# Designing a nanobody against an archaeal pyridoxamine 5'-phosphate oxidase family protein

Target sequence: MVSVPAEIIELMNAKETTKILVTASSDGQPHAIVCGSIFATPDGKAGVAEILMKRAAKNLKDTGKAALSIAAGPKAYELILSNPSRADSGPMFDGMKAKLAEMNLPCFAVWSFDVVEVWNESAGPDAGKKIC

Starting nanobody, numbered sequentially along the chain: QVQLVESGGGLVQAGGSLRLSCAASGSVFSISIMGWYRQAPGKERELVAAISLREGDTYYADSVKGRFTISRDNAKNTVYLQMNSLKPEDTAVYYCAAVDLLFTELYWGQGTQVTVSS

A model of the two together, with the target as the first chain:
């Protein structure tokens, strides 16, 4: 598990950032969903509030393979994820449920992940570099 | 911007059925989830049913499971709420709602009254 830079944490938590969760089936078929409920925790984990994501959830249970793609204007990053964990109770779940309730949205569970690699996909001199 | 137009509300006797419709127009390609909320007099607005417009996954509140069915018409950006076995406690203003892919905007329809008489 790596420390996600603060700039990237800020982007993960920003409303305007495009956020895509990528998972893979047992036979390697990629599945990508745009998911506005993606967030970063202060302790550097990635999280997704479960709102109608049955195929992604099945892939996470079956293979544990996941990545996040995030983009905001010229900035873009890929986060490689591991150790998916689903919770429908506890402080992370309660916090996300409360946040989504401010928008009148349900929260059925939270998936959390260790971030194991971060890659720069922004254009510029550091394009393609592994950040951590 | 997205506009939501509900139809299908009205007065019905207990045990009867109604079908609500909600048509989305405007920037509809950005909508990820549509659903129905209801608000009875003196009560908070509650989520009744929701459907993912991309994968078709559904949610139902416990109070309506087995009686209400949400569905979609993929070509028309329209969702329906089939309400069967209606009870007086289902009486409320029903609001269509939609949320965008980034969860930054929540759009509401004007509401349609459903009244279930005993």
């Amino acid at each position: 598990m790596v420390s996600v830079p603060a700039e990237i944490i800020e982007l993960m938590n920003a409303k305007e950032t495009t956020k895509i969760l990528v998972t893979a089936s047992s036979d390697g078929q990629p599945h990508a969903i745009v998911c506005g409920s993606i967030f970063a925790t202060p302790d550097g984990k990635a999280g997704v509030a479960e709102i109608l994501m049955k195929r992604a959830a099945k892939n996470l249970k079956d293979t544990g393979k996941a990545a996040l793609s995030i983009a905001a204007g010229p900035k873009a990053y890929e986060l490689i994820l591991s150790n998916p964990s689903r919770a429908d109770s506890g402080p992370m779940f309660d916090g996300m449920k409360a946040k989504l309730a401010e928008m009148n949205l349900p929260c059925f569970a939270v998936w959390s992940f260790d971030v194991v690699e971060v890659w720069n996909e922004s254009a510029g001199p550091d394009a393609g570099k592994k950040i951590c | 911007q997205v506009q939501l137009v509900e139809s299908g509300g009205g007065l019905v006797q207990a045990g009867g059925s109604l079908r609500l419709s909600c048509a989305a127009s405007g920037s509809v390609f950005s909508i990820s989830i549509m659903g129905w909320y209801r608000q009875a007099p003196g009560k908070e607005r509650e989520l009744v049913a929701a459907i993912s417009l991309r994968e078709g996954d559904t949610y139902y509140a416990d109070s309506v499971k087995g009686r209400f069915t949400i569905s979609r018409d993929n070509a028309k950006n329209t969702v329906y709420l089939q309400m069967n076995s209606l009870k007086p406690e289902d009486t409320a203003v029903y609001y269509c709602a939609a949320v965008d892919l980034l969860f930054t905007e929540l759009y509401w329809g004007q509401g349609t009254q459903v009244t279930v008489s005993s």

All structures and outcomes here come from computer prediction, and none is measured in an experiment.

## Design 1

Problem: With the starting nanobody as the reference, what do the CDR2 replacements S52->P and Y59->R do?

Solution: They give a large predicted loss, so the reference stays. Originally, binder S52 rests against target L52 and binder Y59 against target F108. The new design has no reliable pose, so its contacts cannot be read and neither replacement can be singled out.

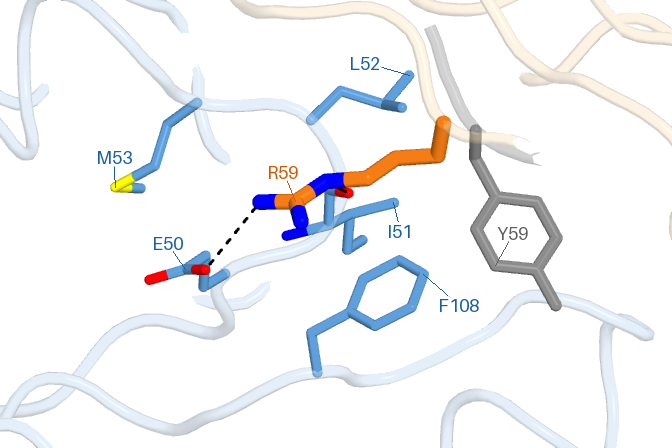
Y59->R near target I51, L52 and F108, with the old side chain in gray, the new one in orange and target residues in blue. Throughout, dashed lines are the polar contacts of just the one model drawn; some don't hold up in repeat predictions, and the text doesn't count them.

## Design 2

Problem: Is lengthening an acidic CDR2 side chain, D57->E, likely to matter?

Solution: Predicted affinity decreases, and the reference is kept. Binder D57 lies against target L52 and K54 and hydrogen-bonds to the K54 backbone. Glutamate may be too long for that arrangement, but the model cannot place this design with confidence.

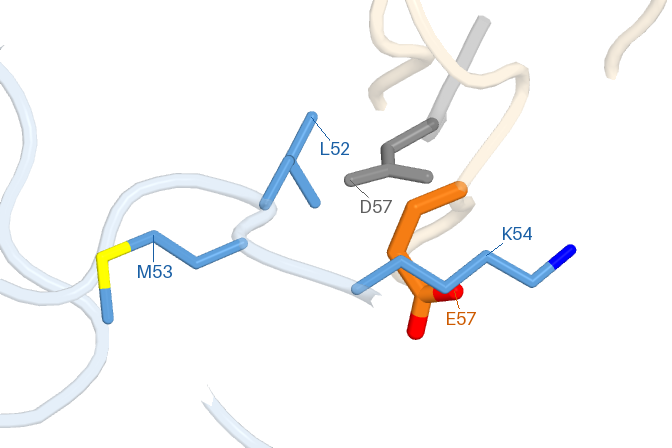
D57->E beside target L52, M53 and K54.

## Design 3

Problem: How does the nanobody fare with Y59->T in CDR2 and V99->R in CDR3?

Solution: It is predicted to bind far more weakly, and both replacements are dropped. In the reference, binder Y59 meets target F108 and binder V99 meets target L105. Shrinking the first or charging the second could spoil hydrophobic packing, though no dependable pose is available to check.

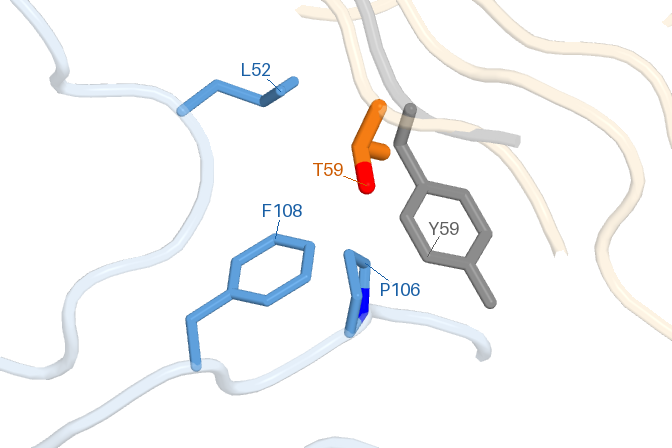
Y59->T with target L52, P106 and F108.

## Design 4

Problem: What follows from combining A50->I and R54->Q in CDR2?

Solution: The result is a large predicted gain, and this design becomes the reference. Binder A50 only grazes target L52, whereas isoleucine packs against both L52 and P106. Binder position 54 just brushes target V34 before and after.

Elsewhere, binder I33 reaches target L105 and binder F103 reaches target L100. Binder E55 gives up a hydrogen bond to target H31 and gains contact with target I33. Filling a hydrophobic gap at position 50 is a plausible explanation, but neither replacement is tested alone.

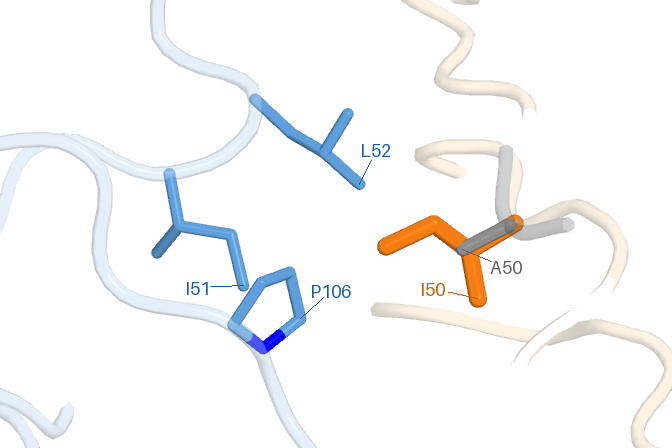
A50->I next to target I51, L52 and P106.

## Design 5

Problem: What is the effect of the adjacent CDR2 replacements D57->V and T58->Y?

Solution: The predicted effect is strongly negative, so the reference stands. Valine still touches target L52 and K54, but its side chain cannot hydrogen-bond to the K54 backbone. Binder position 58 remains peripheral. Binder E55 picks up hydrogen bonds to target H31 and the K54 backbone while losing its salt bridge with target R55. The lost polar contacts may outweigh the new ones.

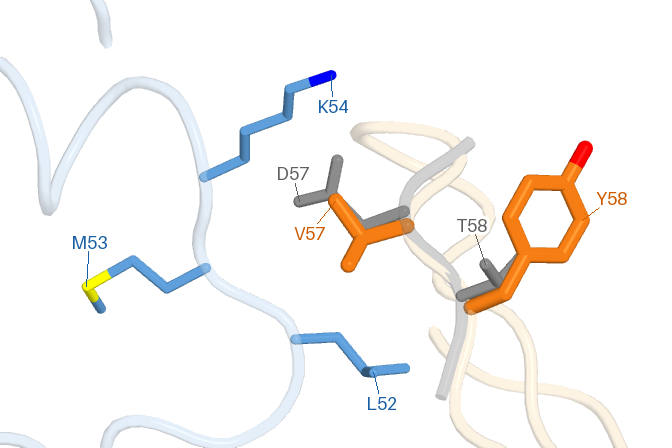
D57->V and T58->Y alongside target L52, M53 and K54.

## Design 6

Problem: What does D57->E do in CDR2 now that the reference carries I50 and Q54?

Solution: It is again expected to reduce affinity and is not kept. Glutamate retains the packing on target L52 and K54 and forms a salt bridge with K54, but the hydrogen bond to that residue's backbone disappears. Binder E55 also shifts from target I33 toward H31. The shorter aspartate's fit to the backbone seems to be worth more than an added charge pair.

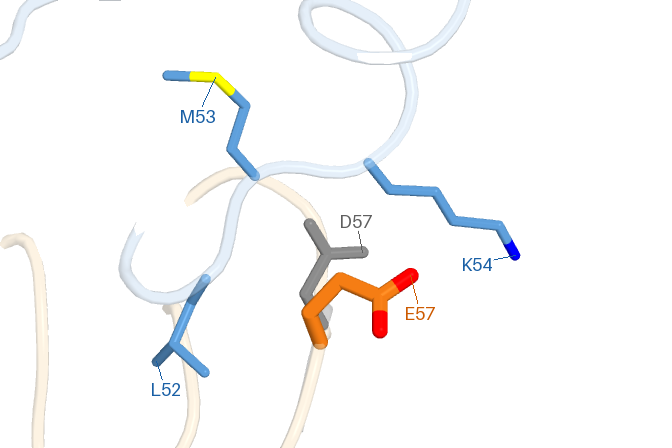
D57->E with target L52, M53 and K54.

## Design 7

Problem: How does L106->Q, near the end of CDR3, compare with the reference?

Solution: Predicted affinity increases, making this the new reference. Binder L106 simply leans on target M103 and N104. Glutamine keeps the M103 contact and adds hydrogen bonds to target N104 and the backbone of target E102. Its amide probably suits this helix end because it can pair with polar groups that leucine can only cover.

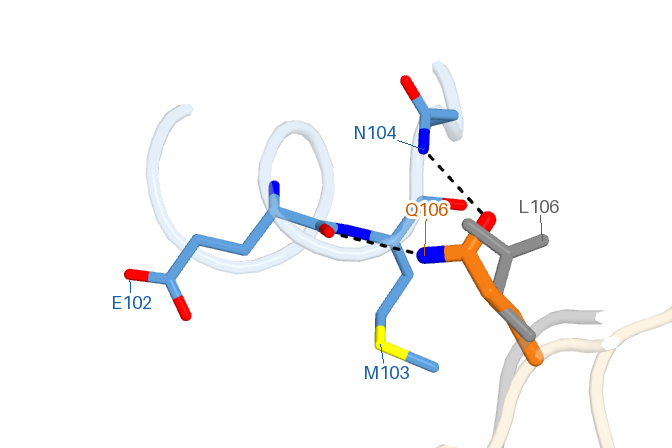
L106->Q beside target E102, M103 and N104.

## Design 8

Problem: What happens when Y59->L in CDR2 accompanies T104->M in CDR3?

Solution: There is a large predicted loss, and the reference is retained. Leucine contacts target P106 and F108, while methionine leaves threonine's partner, target K15, for G36 and M103. Binder Q54 and E55 gain some packing, but E55 loses its salt bridge with target R55. Binder I33 also parts from target L105, and binder L101 from target V34. This wider rearrangement may explain the result, with either replacement a possible cause.

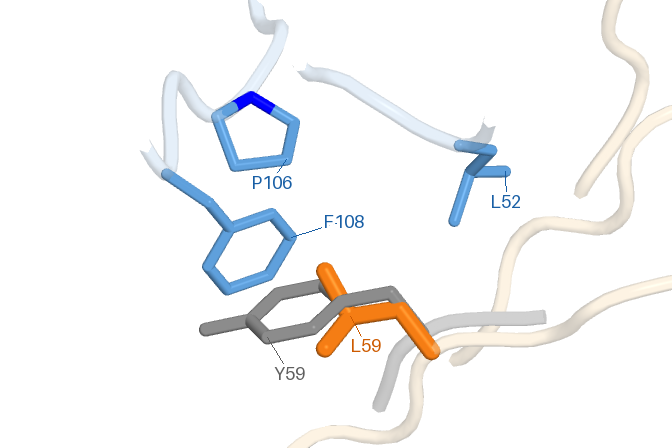
Y59->L near target L52, P106 and F108.

## Design 9

Problem: What is expected from T58->F in CDR2 together with Q106->I in CDR3?

Solution: The pair is expected to reduce affinity sharply and is set aside. Like threonine, phenylalanine at binder position 58 hardly reaches target L52 and K54. Isoleucine loses both of glutamine's hydrogen bonds and only skims target M103 and N104, although binder F103 now contacts M103. Those missing bonds are a likely contributor, but a cost from F58 cannot be excluded.

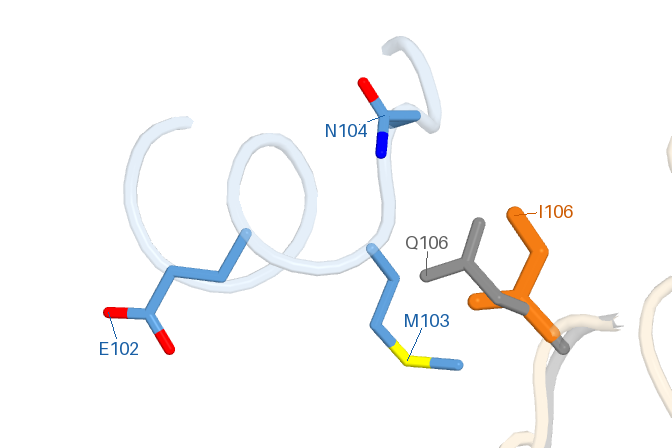
Q106->I by target E102, M103 and N104.

## Design 10

Problem: How do F29->S in CDR1 and L102->Q in CDR3 affect the design?

Solution: It is predicted to bind more tightly and takes over as the reference. Binder position 29 has no lasting contact with the target in either form. At binder position 102, leucine's packing against target E16 gives way to a glutamine hydrogen bond with the backbone of target T17. Binder Q54 also settles against target V34. An amide plausibly suits this polar loop better than leucine, though S29 could contribute indirectly.

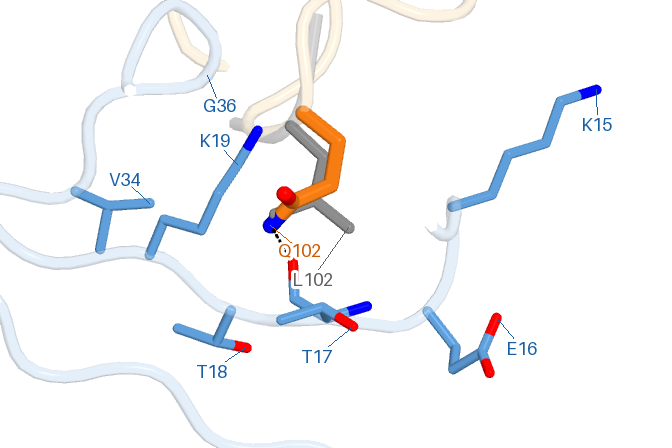
L102->Q near target K15, E16, T17 and T18.

## Design 11

Problem: What comes of I33->M in CDR1 plus T104->S in CDR3?

Solution: Predicted affinity decreases greatly, so neither is carried forward. Binder I33 spans target L52 and L105, whereas methionine touches target I51 and L52 and abandons L105. Serine preserves threonine's contact with target K15. Binder E55 gains a hydrogen bond to target H31, but binder Q106 loses its bond to the target E102 backbone. Branched isoleucine may fit between the leucines better, although the two replacements are not separated.

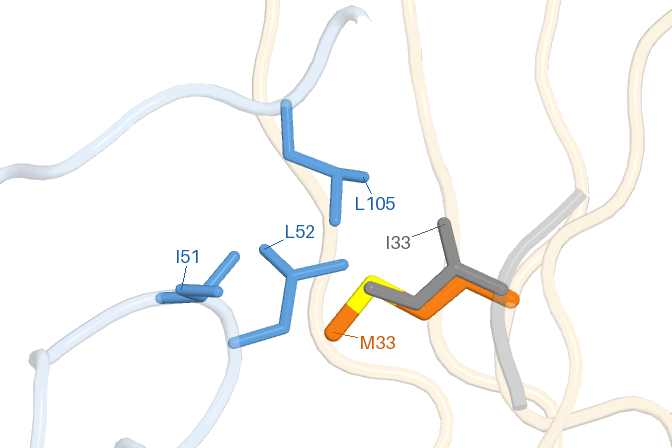
I33->M among target I51, L52 and L105.

## Design 12

Problem: What is the outcome of I51->P in CDR2 with T104->Q in CDR3?

Solution: A large predicted loss leaves the reference in place. Binder position 51 has little contact with target L52 either way, and glutamine at 104 leaves target K15 to graze N13 and M103. Binder I33 and D57 both lose target L52, and binder E55 trades its salt bridge with target R55 for contacts with M53 and the K54 backbone. Proline, which restricts the backbone, may distort CDR2, but Q104 could share the blame.

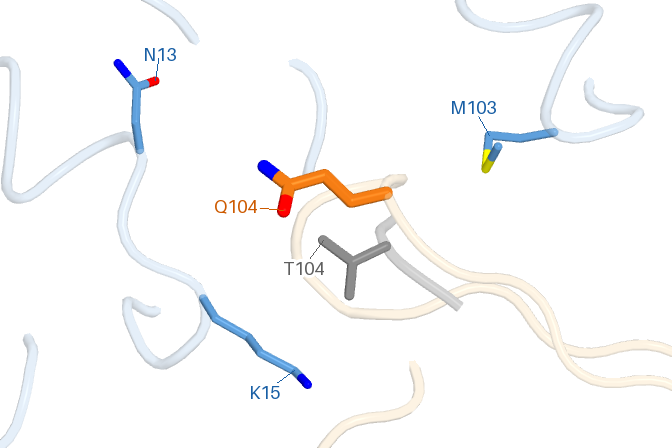
T104->Q with target N13, K15 and M103.

## Design 13

Problem: How does the CDR3 replacement Q106->M perform on its own?

Solution: Its predicted effect is negative, so Q106 stays. Methionine maintains packing on target M103 but forms neither hydrogen bond, to target N104 or to the E102 backbone. Binder I33 also loses target L105. Since methionine is close to glutamine in size, the comparison suggests that the amide is what matters here.

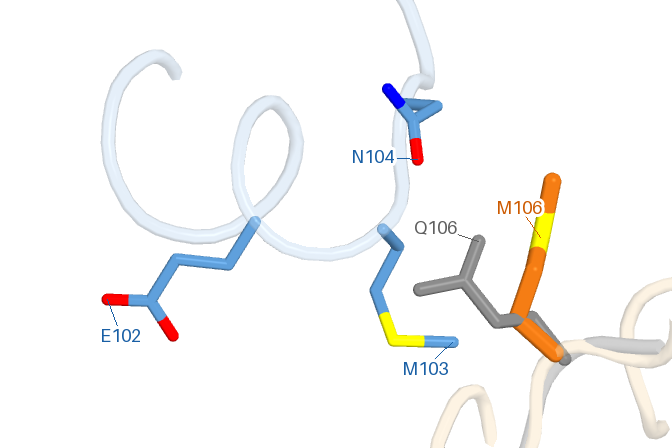
Q106->M next to target E102, M103 and N104.

## Design 14

Problem: What results from D57->N in CDR2 and L101->V in CDR3?

Solution: This design is predicted to bind more weakly and is not adopted. Asparagine keeps aspartate's packing but hydrogen-bonds to the backbone of target L52 instead of K54. The salt bridge between binder E55 and target R55 also goes. Valine retains leucine's contact with target V34 and its main-chain hydrogen bond with target G36. The visible changes point toward position 57 without isolating it.

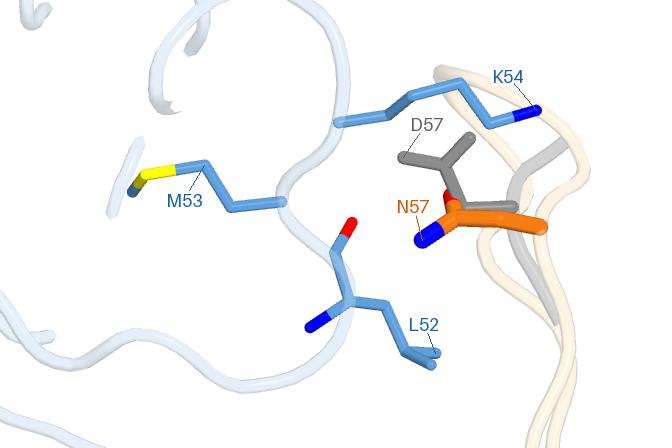
D57->N beside target L52, M53 and K54.

## Design 15

Problem: What does an aromatic ring in CDR3, L101->F, do?

Solution: Predicted affinity is essentially unchanged, and the reference keeps L101. Both side chains rest on target V34, and the main-chain hydrogen bond to target G36 persists. Binder Q54 adds a contact with target I33. The site appears to have room for a ring without rewarding it.

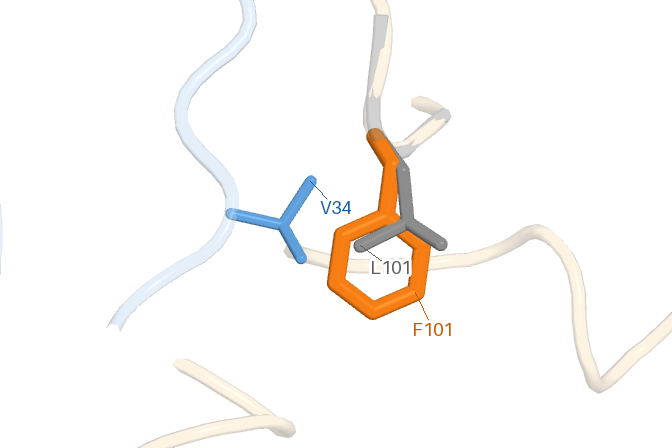
L101->F against target V34.

## Design 16

Problem: How does the nanobody respond to S52->I in CDR2?

Solution: This brings a large predicted loss, and serine is kept. Isoleucine touches target L52 just as serine does, but binder I33 loses its own contact with that leucine, while binder F103 gains one with target C35. The bulkier side chain may crowd I33 away, though the contacts only partly explain so large an effect.

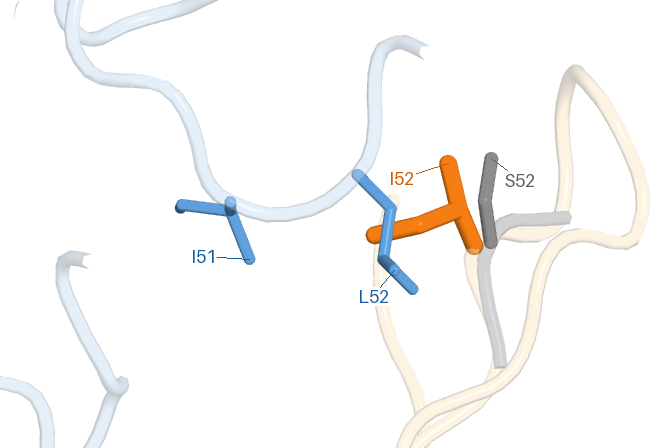
S52->I near target I51 and L52.

## What this target wants from a binder

The best overall is Design 10, which carries F29->S, A50->I, R54->Q, L102->Q and L106->Q. It has a confidently modelled interface and is predicted to bind far more tightly than the starting nanobody.

Final sequence: QVQLVESGGGLVQAGGSLRLSCAASGSVSSISIMGWYRQAPGKERELVAIISLQEGDTYYADSVKGRFTISRDNAKNTVYLQMNSLKPEDTAVYYCAAVDLQFTEQYWGQGTQVTVSS

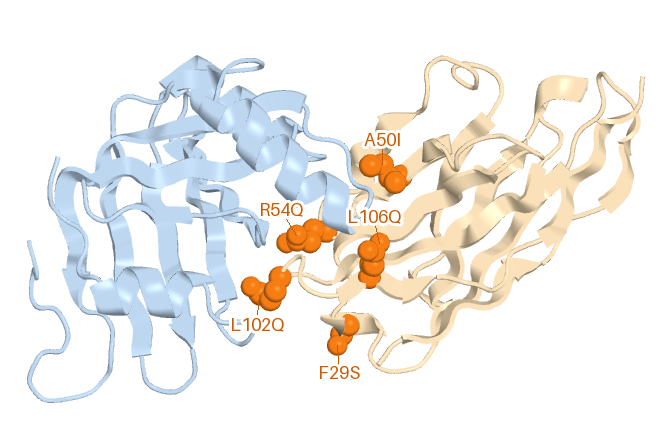
The whole final complex, with the target in pale blue, the binder in pale orange and side chains that differ from the start as orange spheres.

The predictions favor hydrophobic side chains over the target patch formed by I51, L52, L105, P106 and F108. Binder I33, I50, Y59, V99 and F103 cover it, with a small serine at 52 alongside. Binder position 101 accepts leucine or phenylalanine against target V34.

Around this patch, they favor well-placed polar groups. Binder D57 bonds to the target K54 backbone, Q102 to the T17 backbone, and Q106 to N104 and the E102 backbone. Binder E55 pairs with target R55, and binder T104 and E105 meet target K15. Framework residues Y37, R45 and W108 surround target N104.

The clearest things to avoid, by these predictions, are isoleucine at binder position 52, glutamate at 57 and hydrophobic side chains at 106. Proline in CDR2, aromatic residues at 58 and replacements at 33, 59, 99 or 104 also accompany large predicted losses, but only in pairs, so their individual costs remain uncertain.